Scientist: The target is UPF0127 protein PF1050 from Pyrococcus furiosus.

Target sequence: MLNVTKGKEIRIEVRFADNFIKRFLGLMFRKPRYVLIFVLPLETRINASVHGLFMREAIDVIFLNSNKEVVDLTVLKPWRFYVPKRPAKYIVEGPRGIIEALSVEVGDRLEWNRMI

Starting minibinder: MSIEELLREYVKAGAYSFYFYIAAARFLKEDEGLTPEDIEGDPLLFVKVFRKLMRKYAEVFGEKFMEELEEELEEIEEELEAE

Backbone model:
Amino acid sequence: MLNVTKGKEIRIEVRFADNFIKRFLGLMFRKPRYVLIFVLPLETRINASVHGLFMREAIDVIFLNSNKEVVDLTVLKPWRFYVPKRPAKYIVEGPRGIIEALSVEVGDRLEWNRMI
Amino acid sequence: MSIEELLREYVKAGAYSFYFYIAAARFLKEDEGLTPEDIEGDPLLFVKVFRKLMRKYAEVFGEKFMEELEEELEEIEEELEAE
């Protein structure tokens, strides 16, 4: 996974929540050692909201627009709820520390593979 | 709004997780008499409570969705039991 703006990269497995059931379950019940990328049907703000229901641990969350530019980021704790400050097309959920490891800031552009 | 009404709005709206968030929180408190602290740290209990919620309101989600969900939950339970 690459922060193009900063030239920072981490080696982590990337998975996709590209249908409704995968987006619905998200990281519930699990302790991921991978990043889960939510691909939303449309760029949206309210519908890009995330919840920590049934989560086992806090996670790092990064919100991206259709150009894969960071528009918001947060730490989502179990049983909490968060609405991004800007519309997003992609939501990146991963283990605590990925925001810091990639030096992610609002306005940065991210990439996770050449095709998606 | 009732738990059922919240879940129907969630399904109708697609990705509006706020309705699911409220419905699930109310189900935990009102139907199960549980708080997050009661089930925190017990992932199999998490899945059990979640399955109860989804089965109680299965008509809202539909048969195909519920079949796919159950397959995913069985896989998750197997992973948890192997921990």
């Amino acid at each position: 996974m690459l922060n193009v703006t900063k030239g920072k990269e981490i080696r982590i497995e990337v998975r996709f929540a590209d249908n409704f059931i995968k987006r619905f379950l998200g990281l519930m019940f699990r302790k991921p050692r991978y990043v889960l990328i939510f691909v939303l049907p449309l760029e949206t703000r309210i519908n890009a909201s995330v919840h920590g229901l049934f989560m086992r641990e806090a996670i790092d969350v990064i919100f991206l627009n259709s150009n894969k530019e960071v528009v918001d980021l947060t730490v989502l704790k179990p049983w909490r709820f968060y609405v991004p400050k800007r519309p997003a097309k992609y939501i990146v959920e991963g283990p605590r520390g990925i925001i810091e490891a990639l030096s992610v800031e609002v306005g940065d552009r991210l990439e996770w593979n050449r095709m998606i | 709004m009732s738990i059922e009404e919240l879940l129907r709005e969630y399904v109708k709206a697609g990705a509006y997780s706020f309705y699911f968030y409220i419905a699930a929180a109310r189900f935990l408190k009102e139907d199960e008499g549980l708080t997050p602290e009661d089930i925190e740290g017990d992932p199999l209990l998490f899945v059990k409570v979640f399955r109860k919620l989804m089965r109680k309101y299965a008509e809202v989600f539909g048969e195909k969705f519920m079949e796919e969900l159950e397959e995913e939950l069985e896989e998750i339970e197997e992973e948890l039991e192997a921990e």

Colleague: Nothing here is measured; the structures and all effects on binding are a model's predictions.

Scientist: The first candidate is P43Q. Binder P43, in helix 3, rests against target R56. What happens?

Colleague: The modelled interaction gets weaker. Glutamine still meets R56, while contacts elsewhere come and go. Proline's rigidity may help position this helix, though the contacts give no clear explanation.

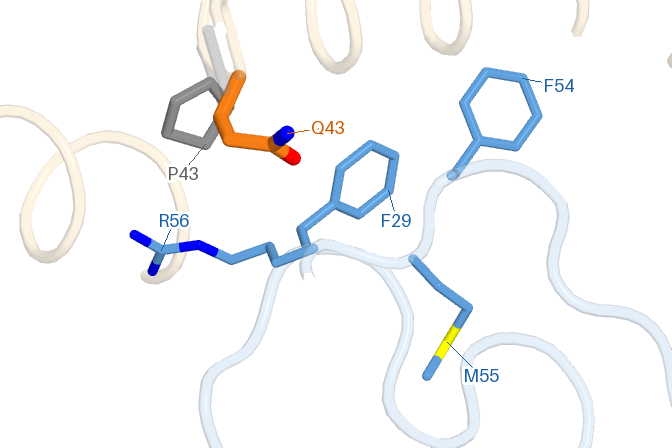
P43Q near target F29, F54, M55 and R56, with the old side chain gray, the new one orange and target residues blue. In every panel, a dashed line is a polar contact in that particular model; the text goes by what most predictions agree on, which may be fewer bonds.

Scientist: What about Y16H/I39M/V47N/I76M? Binder Y16 touches target I46 and N47, I39 meets target W79, V47 target F29, and I76 target F29 and R30.

Colleague: This is predicted to destabilize the complex greatly. H16 hydrogen-bonds to the target's N47 backbone and both methionines maintain packing, but N47 of the binder hardly reaches target F29. A polar group beside that ring may be costly, although no swap is isolated.

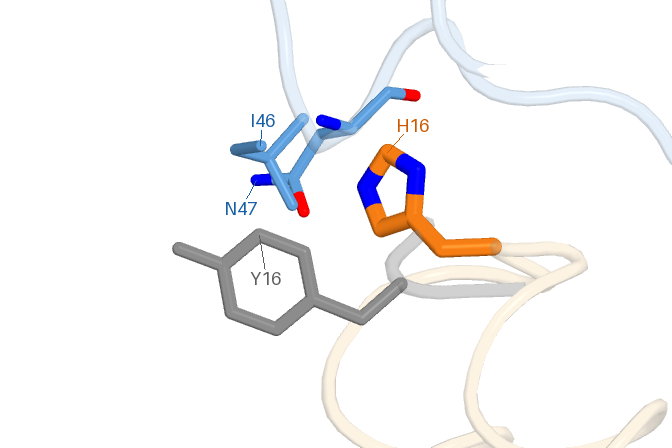
Y16H beside target I46 and N47.

Scientist: And G14L/Y21V/P36F/I76N? Binder Y21, in helix 2, lies against target H51, L53, R80 and F81 and hydrogen-bonds to the W79 backbone. G14 grazes target F20, P36 meets target W79, and I76 target F29 and R30.

Colleague: The modelled interaction gets much weaker, and the binder cannot be placed reliably. Valine may be too short to fill the tyrosine's site, but the other swaps could contribute.

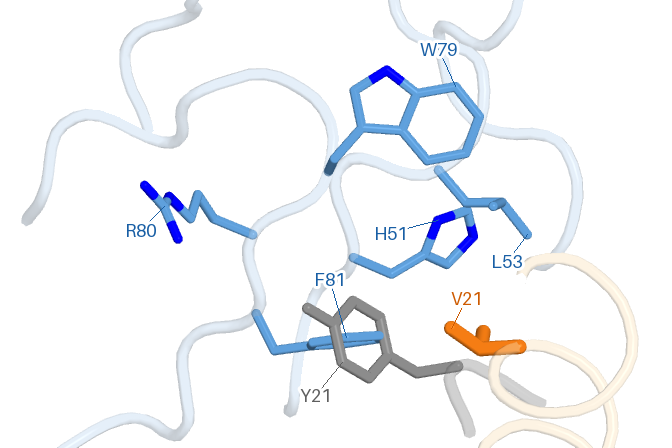
Y21V among target H51, L53, W79, R80 and F81.

Scientist: Y21L/F50V/E72L/E83D changes the same tyrosine. Binder F50 spans target F24, L25, M28, F29 and F54, E72 touches target L25, and E83 forms a salt bridge with target R56.

Colleague: A large destabilization is predicted, again without a dependable binding arrangement. Shrinking two central aromatics plausibly leaves hydrophobic surface uncovered, though their separate effects are unknown.

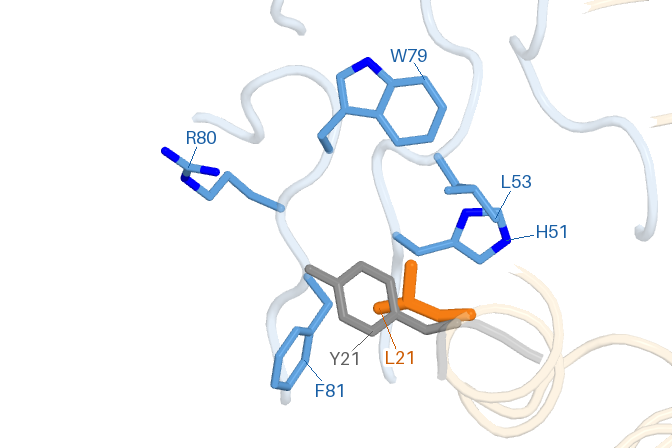
Y21L among target H51, L53, W79, R80 and F81.

Scientist: How does P36V fare? That binder loop proline sits against target W79.

Colleague: It weakens the modelled interaction. Valine also reaches W79, so the loss may reflect proline's role in shaping the loop.

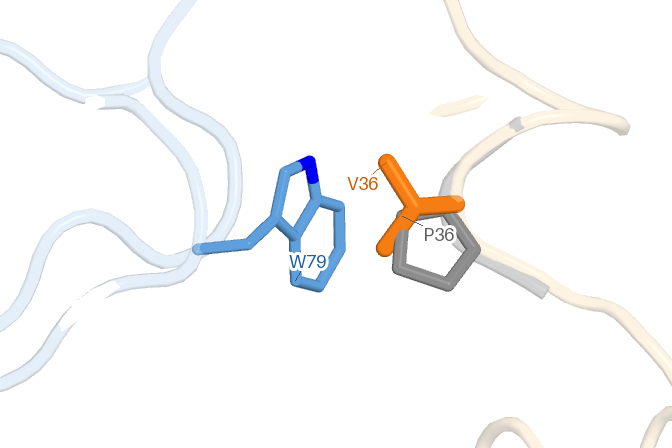
P36V beside target W79.

Scientist: Consider Y16H/I39F/I76Q/E83Q. The old residues contact target I46 and N47, W79, F29 and R30, and R56, respectively.

Colleague: Predicted stability is about unchanged, so the start remains the running best. H16 keeps target I46, F39 and Q76 retain their positions' partners, and Q83 hydrogen-bonds to target R56. The salt bridge seems dispensable in this combination.

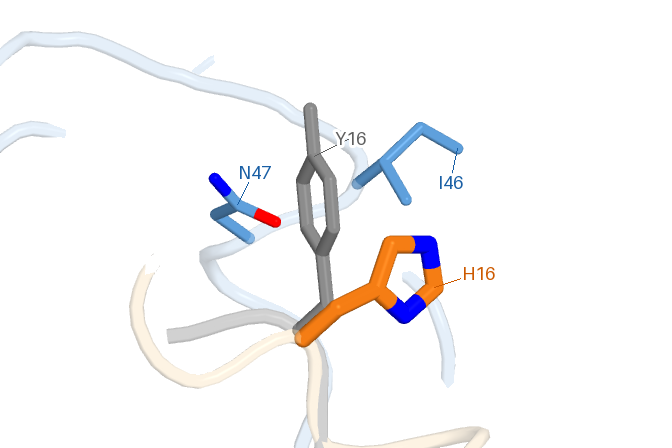
Y16H with target I46 and N47.

Scientist: What of L6E/Y10E/Y21W/F46E? Binder L6 has no consistent partner, Y10 touches target F20 and F24, Y21 occupies the site by target H51, and F46 meets target F29, F54 and W79.

Colleague: The modelled interaction holds roughly level. Neither E6 nor E10 engages the target steadily, while E46 keeps target F29 and F54. W21 preserves the backbone hydrogen bond and most packing, suggesting another large aromatic fits. Opposing effects could be cancelling.

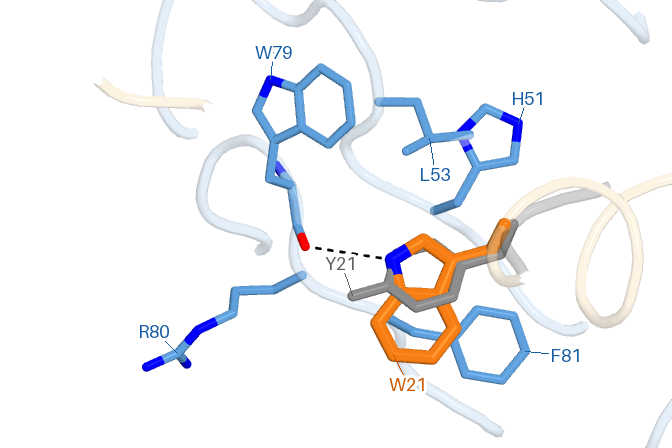
Y21W among target H51, L53, W79, R80 and F81.

Scientist: And F46K alone, replacing that helix 3 ring against target F29, F54 and W79?

Colleague: It is predicted to stabilize the complex and becomes the running best. Lysine gives up W79 but retains F29 and F54, probably through its hydrocarbon stem, leaving its charge free to face water. Binder A24, V49 and E68 gain contacts with target L53, F54 and I21, respectively, so the helices may settle more snugly.

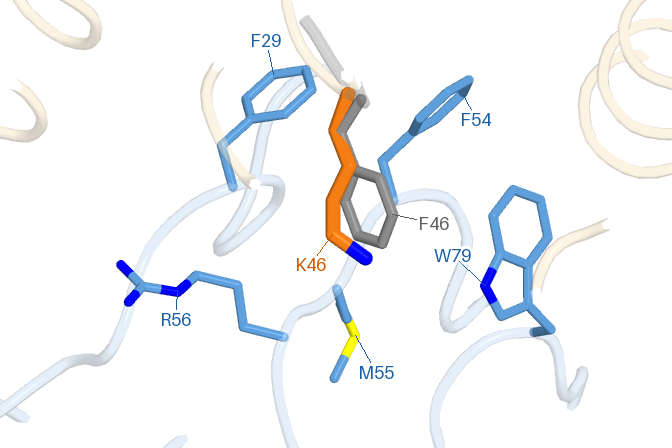
F46K near target F29, F54, M55, R56 and W79.

Scientist: With K46 carried forward, what does Y21F do? The tyrosine touches target H51, L53, W79, R80 and F81 and bonds to the W79 backbone.

Colleague: Predicted stability hardly moves. Phenylalanine loses the hydrogen bond but keeps those neighbours, suggesting the ring matters more than the hydroxyl. Y21 stays.

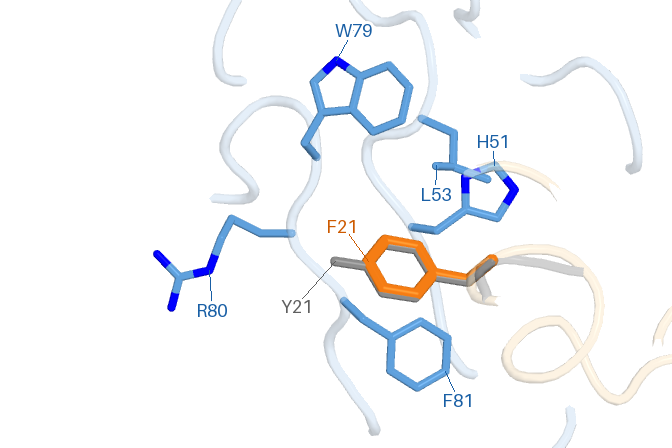
Y21F among target H51, L53, W79, R80 and F81.

Scientist: What about P36V in this background, where the proline again meets target W79?

Colleague: The modelled interaction gets slightly weaker. Valine retains W79, while binder Y21 loses target H51. Both backgrounds thus favor proline, perhaps for its constrained backbone.

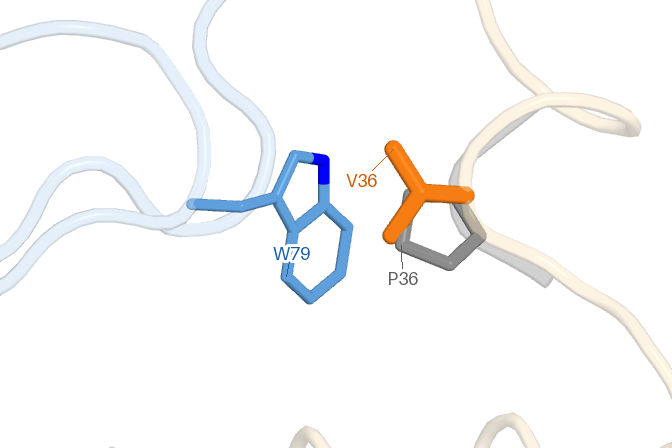
P36V next to target W79.

Scientist: And V47I, where the binder's helix 3 leans on target F29?

Colleague: No real change in stability is predicted, so V47 stays. Isoleucine also rests on F29, and its extra carbon apparently adds little.

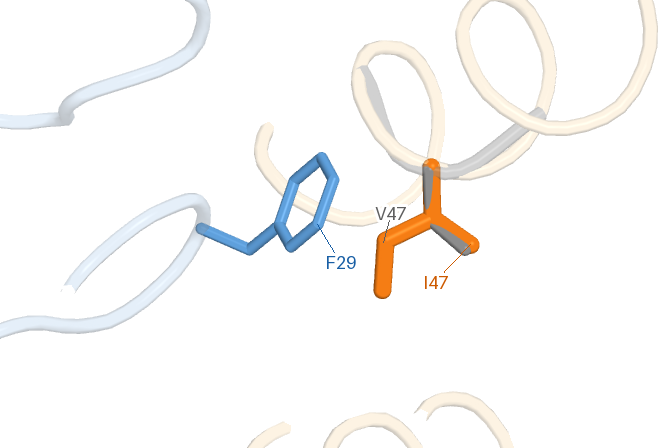
V47I beside target F29.

Scientist: Take Y16M/F18M/P36M/K46L. Binder Y16 contacts target I46 and N47, F18 target F81, P36 target W79, and K46 target F29 and F54.

Colleague: Together they are predicted to destabilize the complex. M16 shifts to target R23, F38 and L40, while M18 and M36 keep the old partners. L46 adds target W79, but binder Y21 loses target W79 and R80. Replacing P36 may contribute, given the valine results, but the cause is not isolated.

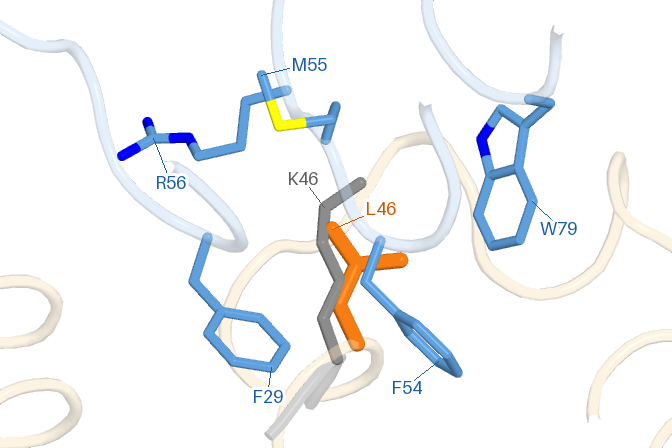
K46L near target F29, F54, M55, R56 and W79.

Scientist: How about S17P? In the running best, this serine at the start of helix 2 only brushes target S49, V50, H51 and F81.

Colleague: The modelled interaction gets stronger, making F46K/S17P the running best. Proline nestles against target N47 and S49, and the binder's G14 backbone hydrogen-bonds to target N47. Proline often suits a helix's first turn, and here it may also steady the preceding loop.

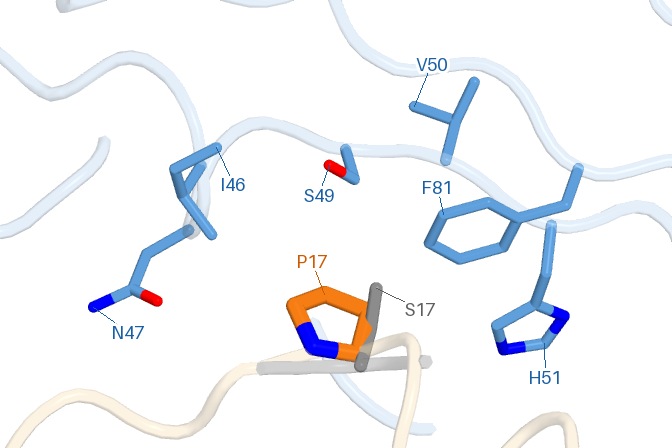
S17P among target I46, N47, S49, V50, H51 and F81.

Scientist: In that loop, binder A15 lightly touches target F20 and N47. What does A15G do?

Colleague: It leaves the modelled interaction about where it was. Glycine grazes target F20, and the backbone bond to target N47 passes from binder G14 to A13, apparently an even trade.

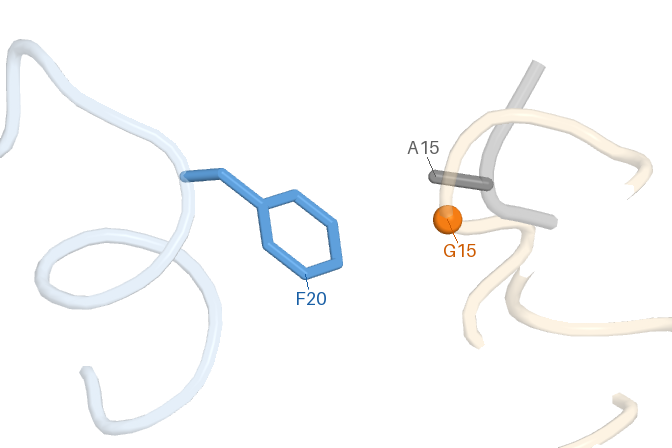
A15G near target F20.

Scientist: And Y16N, whose tyrosine now lies against target I46?

Colleague: The complex is predicted to be about equally stable. Asparagine only skims target I46 and N47, suggesting the ring contributes little here.

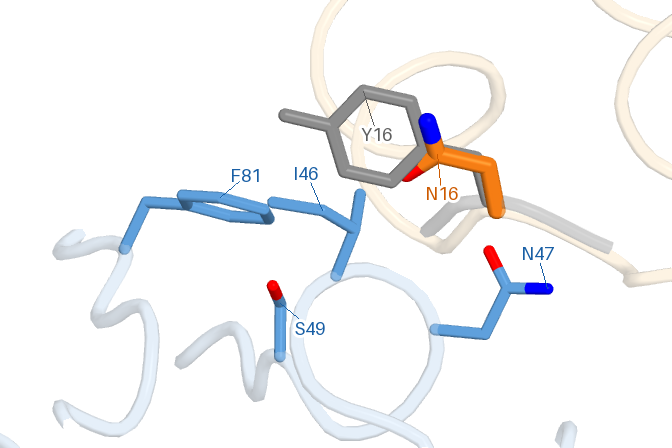
Y16N near target I46, N47, S49 and F81.

Scientist: What if Y16V replaces that same tyrosine beside target I46?

Colleague: Again the modelled strength is similar. Valine scarcely reaches target I46 and N47, so this position appears to accept polar and nonpolar residues alike. The running best remains F46K/S17P.

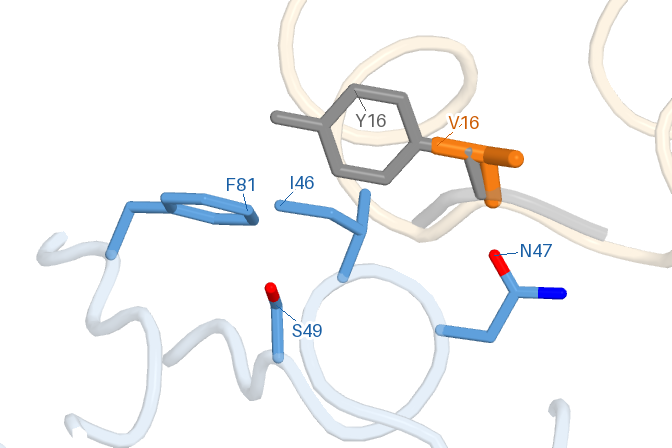
Y16V near target I46, N47, S49 and F81.

Scientist: How does A13S/A15G/Y16N/A25M do? Binder A13 and A25 lack steady partners, A15 grazes target F20 and N47, and Y16 meets target I46.

Colleague: This candidate is predicted to stabilize the complex and becomes the running best. M25 reaches from helix 2 to target L53 and W79, the S13 backbone bonds to target N47, and G15 and N16 make only glancing contact. Since A15G and Y16N are each neutral alone, methionine's added hydrophobic packing is a plausible reason, but S13 or a combined effect could also be responsible.

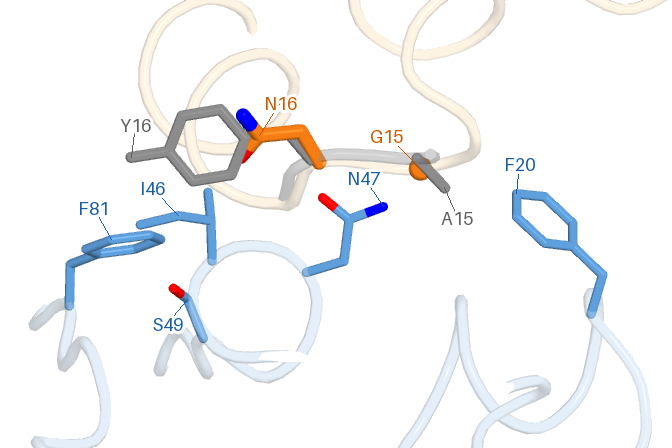
Y16N and A15G near target F20, I46, N47, S49 and F81.

Scientist: And E68I on top of that? Binder E68, in helix 4, touches target I21.

Colleague: The modelled interaction is essentially unchanged, so E68 stays. Isoleucine keeps that contact, while binder L69 trades target F24 for I21 and binder L80 loses target F29. Extra hydrophobicity here seems to bring no net benefit.

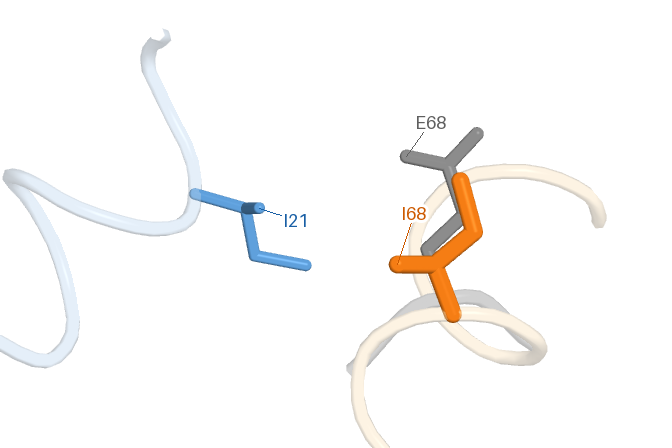
E68I beside target I21.

Scientist: Which design ranks highest overall?

Colleague: The one carrying A13S/A15G/Y16N/S17P/A25M/F46K. Its modelled interaction is much stronger than the start's, and its interface is predicted with confidence.

Its sequence: MSIEELLREYVKSGGNPFYFYIAAMRFLKEDEGLTPEDIEGDPLLKVKVFRKLMRKYAEVFGEKFMEELEEELEEIEEELEAE

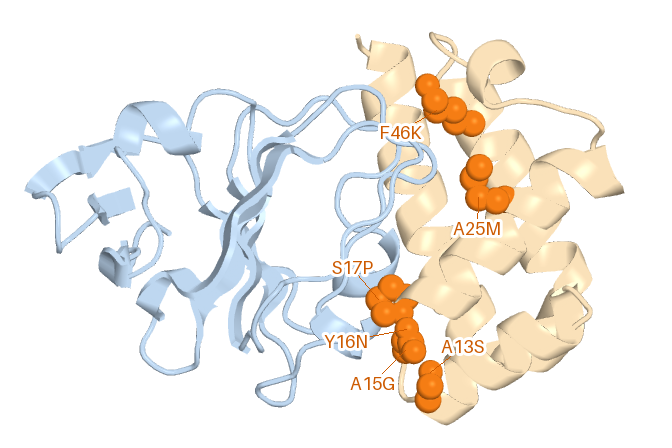
The whole final complex, with the target pale blue, the binder pale orange and side chains that differ from the start as orange spheres.

Scientist: So what does this target want from a binder?

Colleague: The predictions favor a broad hydrophobic face built around two aromatics. Binder F50 covers target F24, L25, M28, F29 and F54, while position 21 sits among target H51, L53, W79, R80 and F81. Tyrosine or phenylalanine serves at 21, as does tryptophan in one combination. Binder F20, F65 and L69 extend the face around target F24, and E79 and E83 pair with target R30 and R56.

Around that core, they favor prolines at binder positions 17, 36 and 43, lysine over phenylalanine at 46, and valine or isoleucine at 47. Methionine at 25 is favored together with S13, G15 and N16, while 15, 16 and 68 individually tolerate change. They argue against replacing P36 or P43 and, on the less certain evidence of grouped swaps, against smaller aliphatic residues at 21 and 50 or a polar one at 47.